The target was a DUF35 domain-containing protein from the Asgard group: MVDITNLKYYTKDYLEGIDNKIFYGAKCNKCGNVMVPAKVLCTKPGCQSADIELIELKPEGKIAAFTCIGVGTTPFVERGYSIRNPYCVAIVQLDNGEMLSGQLLGDKESKITYDENQDPLIDGKPIKVGSEVMGDYDEYMEKLEGRRHGPDERKRCRLVFRLK

The starting design was a 76-residue minibinder: DDAEEARYFRRELREFARHYAVRKTALDDNAKPLARRIAERLNPPEAGARFSDRDLRDVAAYYAIYAAFDPEFFLF

Co-folded model of the target and the binder:
């Protein structure tokens, strides 16, 4: 029986991977099931094996859902997003069936516009359910609140998705 | 009261979308089970919740906004 208190360890490995621009998942060595993020037990019904191997994956897939946002949370406002400079976030279904979220970026300035049907474009390319995307890594500085010693911030990465 | 909690939940989702000025949301049918699982975690099954397609789109918008900078927001 896998210790439930260890579930966060695979989440930590995933996040450290992203910080190093590596997209980790896990493979069940009993049944071949692929999981993102990694889990301590195989999620395939009827398996429940704890024989799980951390593997590197390519973050590729298709948009399963998207939302275009005019007033962002604080990190987006600090990056200059607003009603006049909106952004879109997608739920991406990866090639292995797993789903993740991330901000949609384009191949230029990632400028969101809307056509006459109020459908969004990014850098002139339509954003649609089924659009193909490739993952990329967006570096940012995370502020370290309440620290007495050491740096005020650290470099982090987040996973984003670019329209192909 | 399960019905009252469901009504409150839907109101919160719609107010959330207005606060962030959500302009367009699209949700593929194959992603609706995911949106349902997220909705059920936000409003547990004892609430007797039945989610319309609009509810599921609003949940997907909530998830997208909330998850964009929360690296531990993996519910699946």

The site centred on the target's strand from Ala64 to Ile69 and the loop after it, where an extended binder loop formed backbone hydrogen bonds. The binder's second and third helices covered the target's Val89, Ile91 and Met99, and its tail reached toward Tyr14 and Phe76. All structures and binding changes here were computed, not measured.

Round 1 made the change L27Y, at a binder loop residue resting against the target's Ala65. Predicted binding was greatly reduced. No reliable pose emerged, perhaps because the ring was too bulky to sit beside the strand.

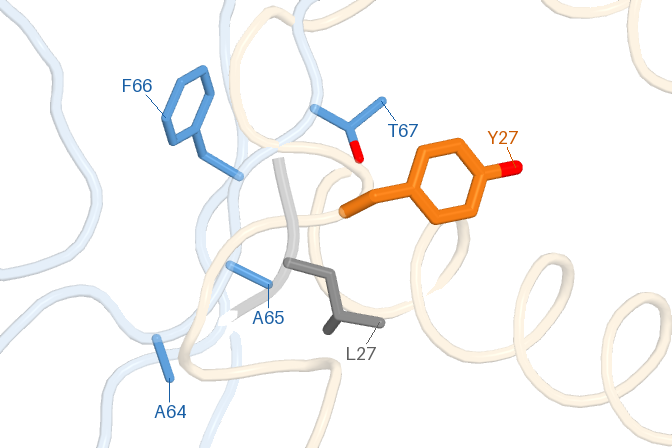
L27Y, overlaid on the earlier pose near the target's Ala65, with the old side chain gray, the new one orange and target residues blue. In every panel, a dashed line is a polar contact in that particular model; the discussion ignores those that don't recur across predictions.

Round 2 combined Y20H and F69E. The binder's Tyr20 had backbone bonds to the target's Gly70 and Val71 and lay against Gly72 and Thr73, while its Phe69 touched the target's Pro75, Phe76, Arg79, Tyr140 and Arg158. The predicted effect was positive, and both changes were kept. His20 added a hydrogen bond to the target's Val71 backbone, and Glu69 formed salt bridges with its Arg79 and Arg158. An acid plausibly suited those arginines, though either change could have driven the gain.

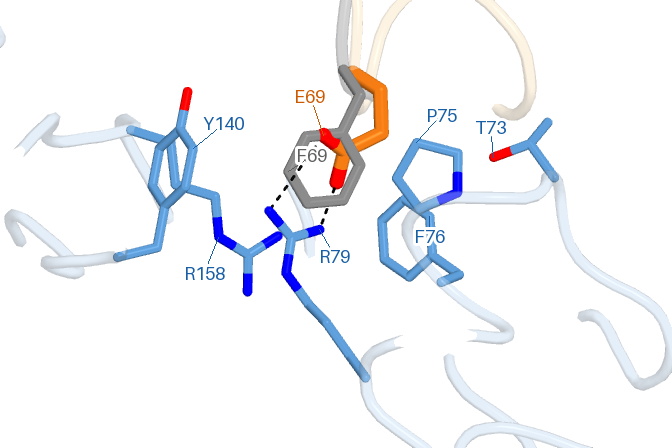
F69E with the target's Pro75, Phe76, Arg79 and Arg158.

Round 3 brought A26S, D28P and P71L. The binder's Ala26 and Asp28 had backbone bonds to the target's Phe66 and Ala64, respectively, and its Pro71 touched the target's Leu15. Predicted binding fell sharply, leaving no dependable pose. Proline lacks a backbone NH and might have disturbed the strand pairing, but the three changes could not be separated.

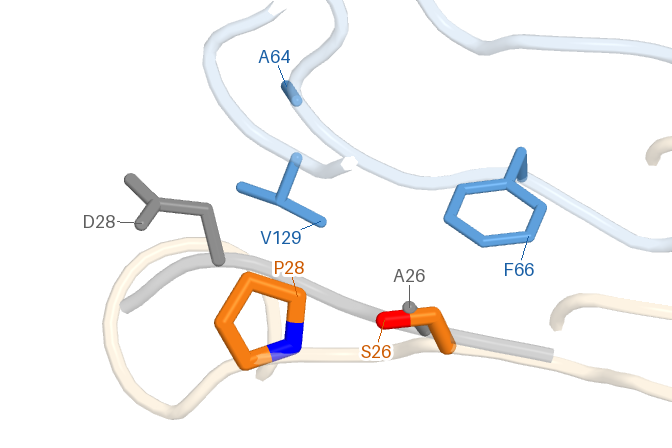
A26S and D28P with the target's Ala64, Phe66 and Val129.

Round 4 tried A64E in the binder's third helix, where the alanine touched the target's Val89. The predicted effect was strongly negative. The complex could not be modelled with confidence, probably because a charge was costly to bury on this hydrophobic surface.

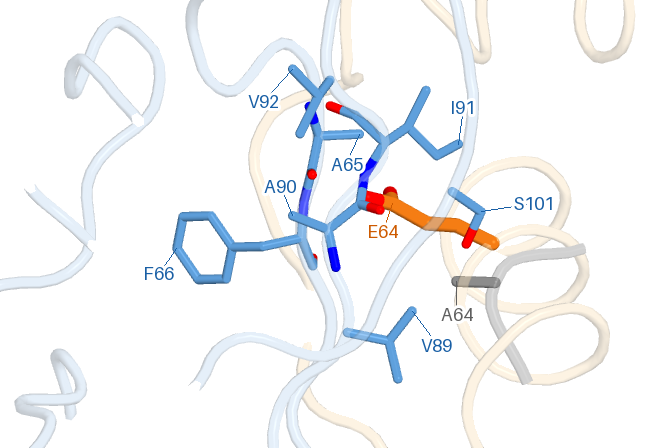
A64E, overlaid on the earlier pose near the target's Val89 and Ile91.

In round 5, A68Q replaced a binder alanine lying against the target's Phe76 and Val89. Predicted binding improved, and the change was carried forward. Gln68 only grazed the target's Ser101, Gly102, Arg158 and Leu159, but the binder's Tyr63 and Glu69 gained contact with the target's Ser101 and Thr73, respectively. The benefit may have come partly from this resettling.

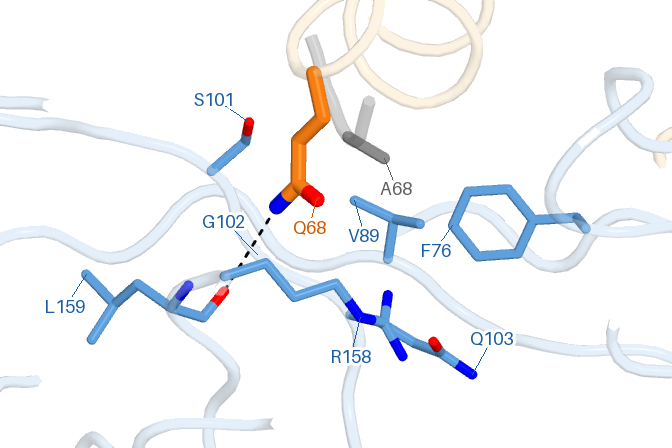
A68Q with the target's Phe76, Val89, Ser101 and Gly102.

Round 6 tested D28L. The binder's Asp28 had its backbone bond to the target's Ala64 and also touched Val129. The result was a large reduction in predicted binding. Leucine kept the same contacts, so they did not explain the loss. Sitting just before the binder's second helix, the aspartate may have helped cap it.

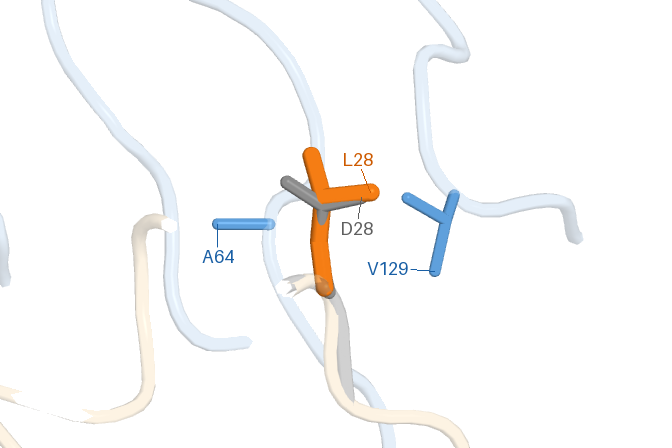
D28L with the target's Ala64 and Val129.

Round 7 introduced A21P, where the binder's alanine touched the target's Gly70 and shared a backbone bond with it. Predicted binding dropped steeply. Pro21 kept that bond, but the binder's neighbouring His20 lost its backbone pairing with the target's Gly70 and Val71. The rigid ring probably distorted the start of the loop.

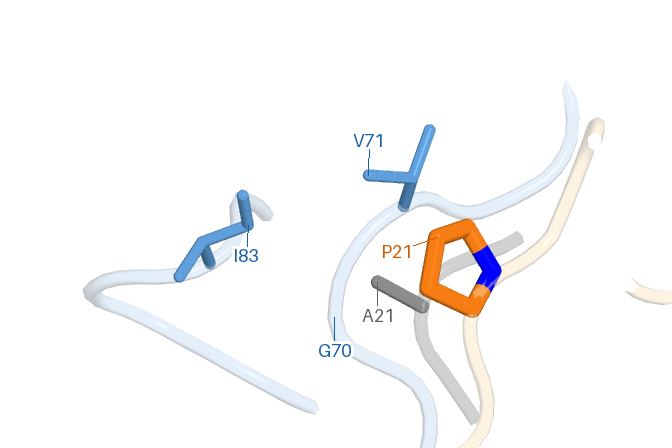
A21P with the target's Gly70 and Val71.

Round 8 made Y63Q, at a third-helix tyrosine that leaned on the target's Ile91 and Ser101. The predicted effect was large and negative. Glutamine hydrogen-bonded to Ser101 but no longer covered Ile91, suggesting that a polar contact could not replace the ring's packing.

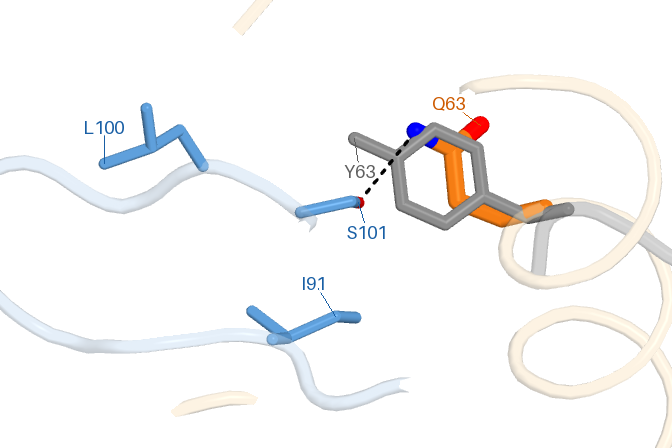
Y63Q with the target's Ile91 and Ser101.

Round 9 grouped N30Q, Y63K and E69W. The binder's Asn30 hydrogen-bonded to the target's Gln93, and its Tyr63 covered the target's Ile91 and Ser101. Its Glu69 by now hydrogen-bonded to the target's Thr73 and touched Pro75. Predicted binding was much reduced, and no trustworthy pose was found. Losing the tyrosine again was a plausible cause, though not an isolated one.

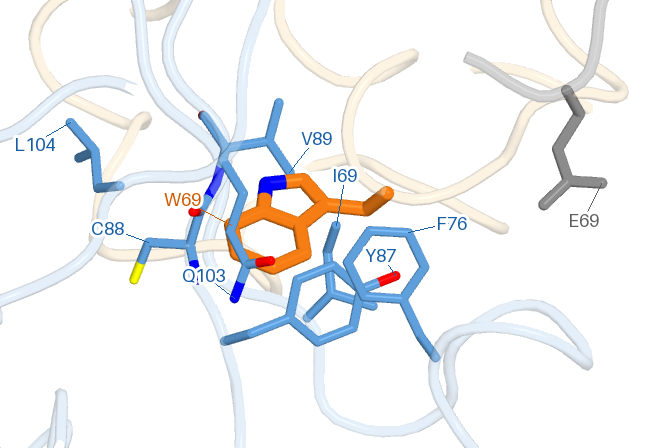
E69W, overlaid on the earlier pose near the target's Ile69, Phe76 and Tyr87.

Round 10 applied L27V, I65L and E69Y. The binder's Leu27 brushed the target's Ala64 and Ala65, its Ile65 met the target's Ile69, and its Glu69 lay against the target's Thr73 and Pro75. Together they had a strongly negative predicted effect. Val27 touched the target's Ala65, and Leu65 reached further, to its Gly72 and Thr73. Tyr69 stayed on the target's Pro75 but lacked the hydrogen bond to Thr73, which may have been part of the cost.

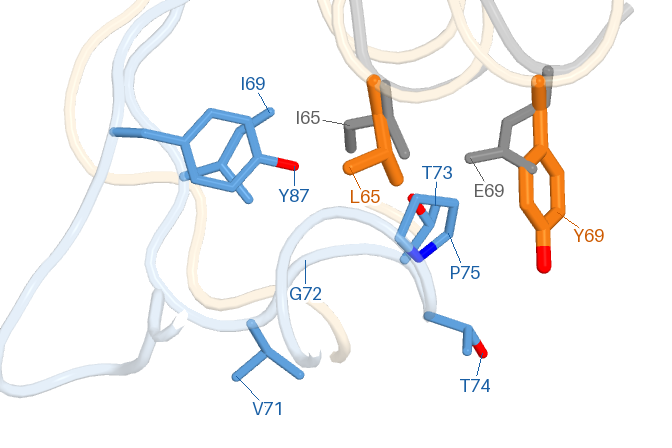
I65L and E69Y with the target's Ile69, Gly72, Thr73 and Pro75.

Round 11 tried A64F, where the binder's alanine touched the target's Thr67 and Val89. Predicted binding was reduced by a wide margin. The ring spread across the target's Ala65 to Thr67 and Val89 to Ile91, but the binder's Lys24 lost its backbone bond to the target's Cys68. Phenylalanine may have been bulky enough to shift the paired loop.

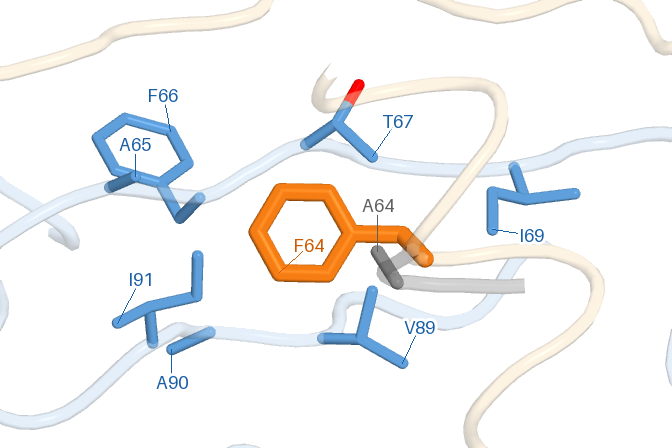
A64F with the target's Phe66, Thr67, Val89 and Ile91.

In round 12, E72S shortened a binder tail residue that touched the target's Thr11. The predicted effect was negative. Serine made no lasting contact, and the binder's Leu75 came off the target's Tyr14, so the longer glutamate may have helped seat the tail.

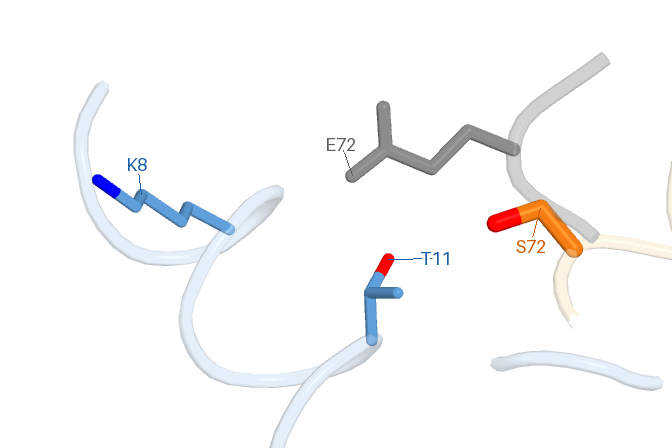
E72S with the target's Lys8 and Thr11.

Round 13 made A26R, at the binder alanine that lay against the target's Phe66 and paired with its backbone. Predicted binding was improved, making this the best design so far. Arg26 kept both interactions and added a salt bridge to the target's Asp119, the likely source of the gain. The binder's Lys24 shifted from the target's Phe66 and Cys68 toward Gln118.

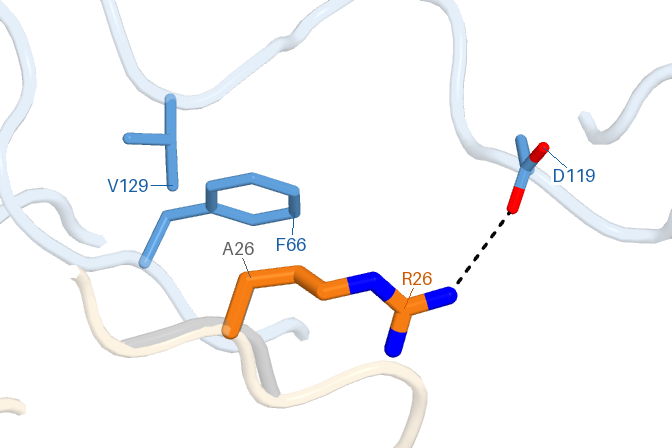
A26R with the target's Phe66 and Asp119.

Round 14 tested K24I. The binder's lysine hydrogen-bonded to the backbone of the target's Gln118 and touched Pro120. Predicted binding was essentially unchanged, so the lysine stayed. Isoleucine gave up Gln118 for backbone bonds with the target's Thr67 and Cys68, apparently an even trade.

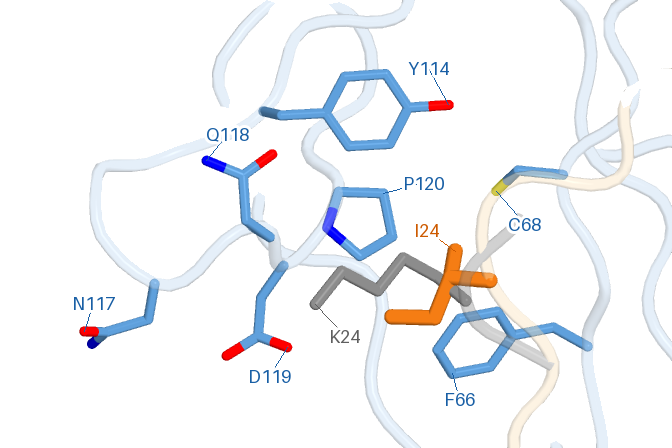
K24I with the target's Cys68, Gln118 and Pro120.

Round 15 combined L27I, L34Y and A64L, at binder residues touching the target's Ala65, Met99 and Val89, respectively. The predicted effect was positive, and all three were kept. Ile27 stayed on the target's Ala65, while Tyr34 covered its Ile91 and Met99 and hydrogen-bonded to the Met99 backbone. Leu64 reached the target's Phe66, Thr67 and Val89 to Ile91, and the binder's Tyr63 gained hydrogen bonding to the target's Ser101. Leucine may have filled the space without phenylalanine's crowding, but no single change could be credited.

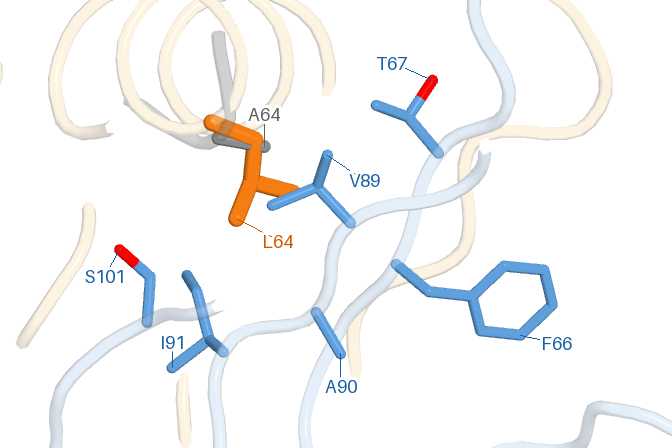
A64L with the target's Phe66, Thr67, Val89 and Ile91.

Round 16 tried H19R, at a first-helix position that only skimmed the target's Val71. The predicted effect was neutral, and the histidine was retained. Arginine made the same glancing contact, as might be expected at the rim of the interface.

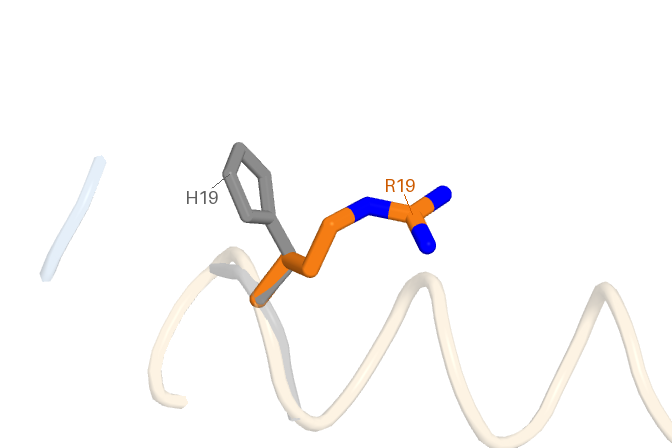
H19R, with no target residue close enough to be drawn.

Round 17 made D28N, at the binder aspartate beside the target's Ala64 and Val129. Predicted binding stayed about the same, and the change was not adopted. Asparagine preserved the contacts, as leucine had. The contrast suggested that a small polar side chain, able to cap a helix, mattered more than the charge.

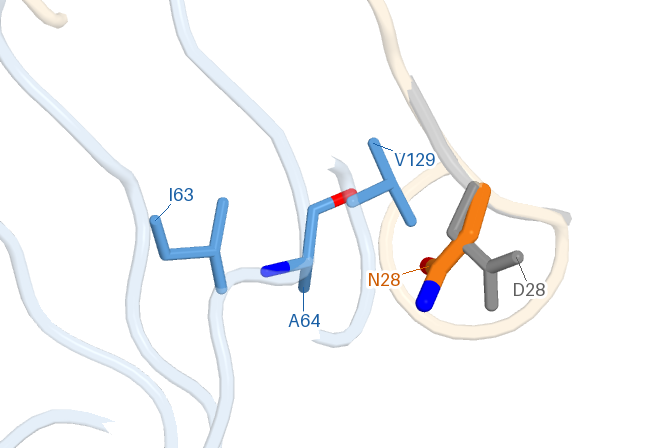
D28N with the target's Ala64 and Val129.

Round 18 tested I27N, where the binder's isoleucine rested on the target's Ala65. Predicted binding was heavily reduced. Asn27 still touched Ala65, but the binder's Ala31 left the target's Met99, and its Tyr63 lost the bond to the target's Ser101 backbone. An aliphatic side chain here may have helped position the binder's helices.

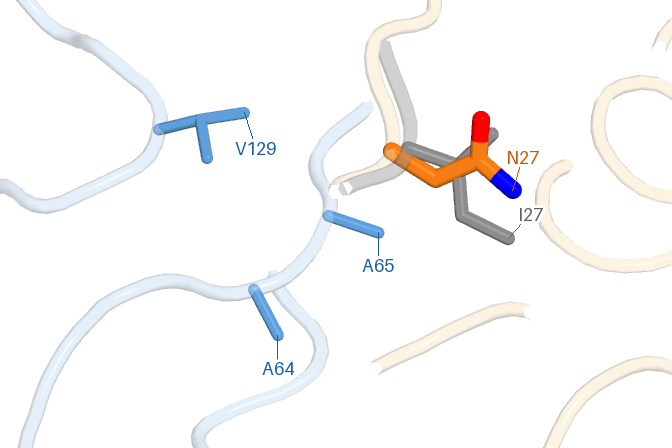
I27N with the target's Ala64, Ala65 and Val129.

The best design overall came from round 15 and carried Y20H, A26R, L27I, L34Y, A64L, A68Q and F69E. Its interface was modelled with confidence, and its predicted binding was greatly improved over the start: DDAEEARYFRRELREFARHHAVRKTRIDDNAKPYARRIAERLNPPEAGARFSDRDLRDVAAYYLIYAQEDPEFFLF

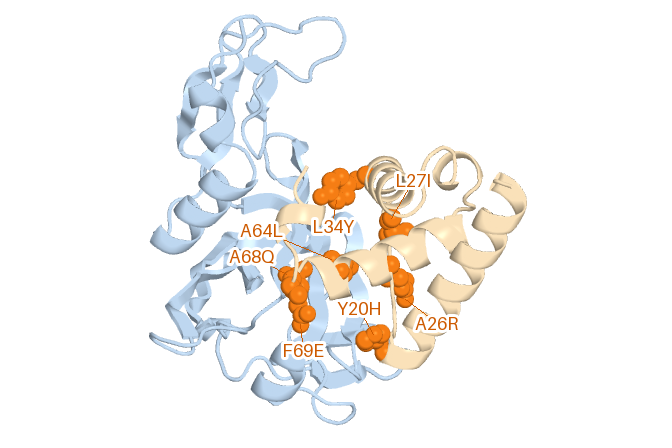
The final complex, with the target pale blue, the binder pale orange and side chains that differ from the start shown as orange spheres.

Against this target, the predictions favored a binder whose residues 20 to 28 paired with the target's backbone from Ala64 to Val71. Within that stretch they favored arginine at 26 to reach the target's Asp119, leucine or isoleucine at 27, and aspartate or asparagine at 28. Binder positions 19 and 24 tolerated the alternatives tried.

Over the target's Val89, Ile91, Met99 and Ser101, the predictions favored tyrosine at binder position 63 and glutamine at 68, along with tyrosine at 34 and leucine at 64, which were tested only as part of a group. In the binder's tail they favored glutamate at 72 and, with less certainty, at 69. The substitutions they counted against were proline at 21, tyrosine or asparagine at 27, leucine at 28, glutamine at 63, glutamate or phenylalanine at 64, and serine at 72.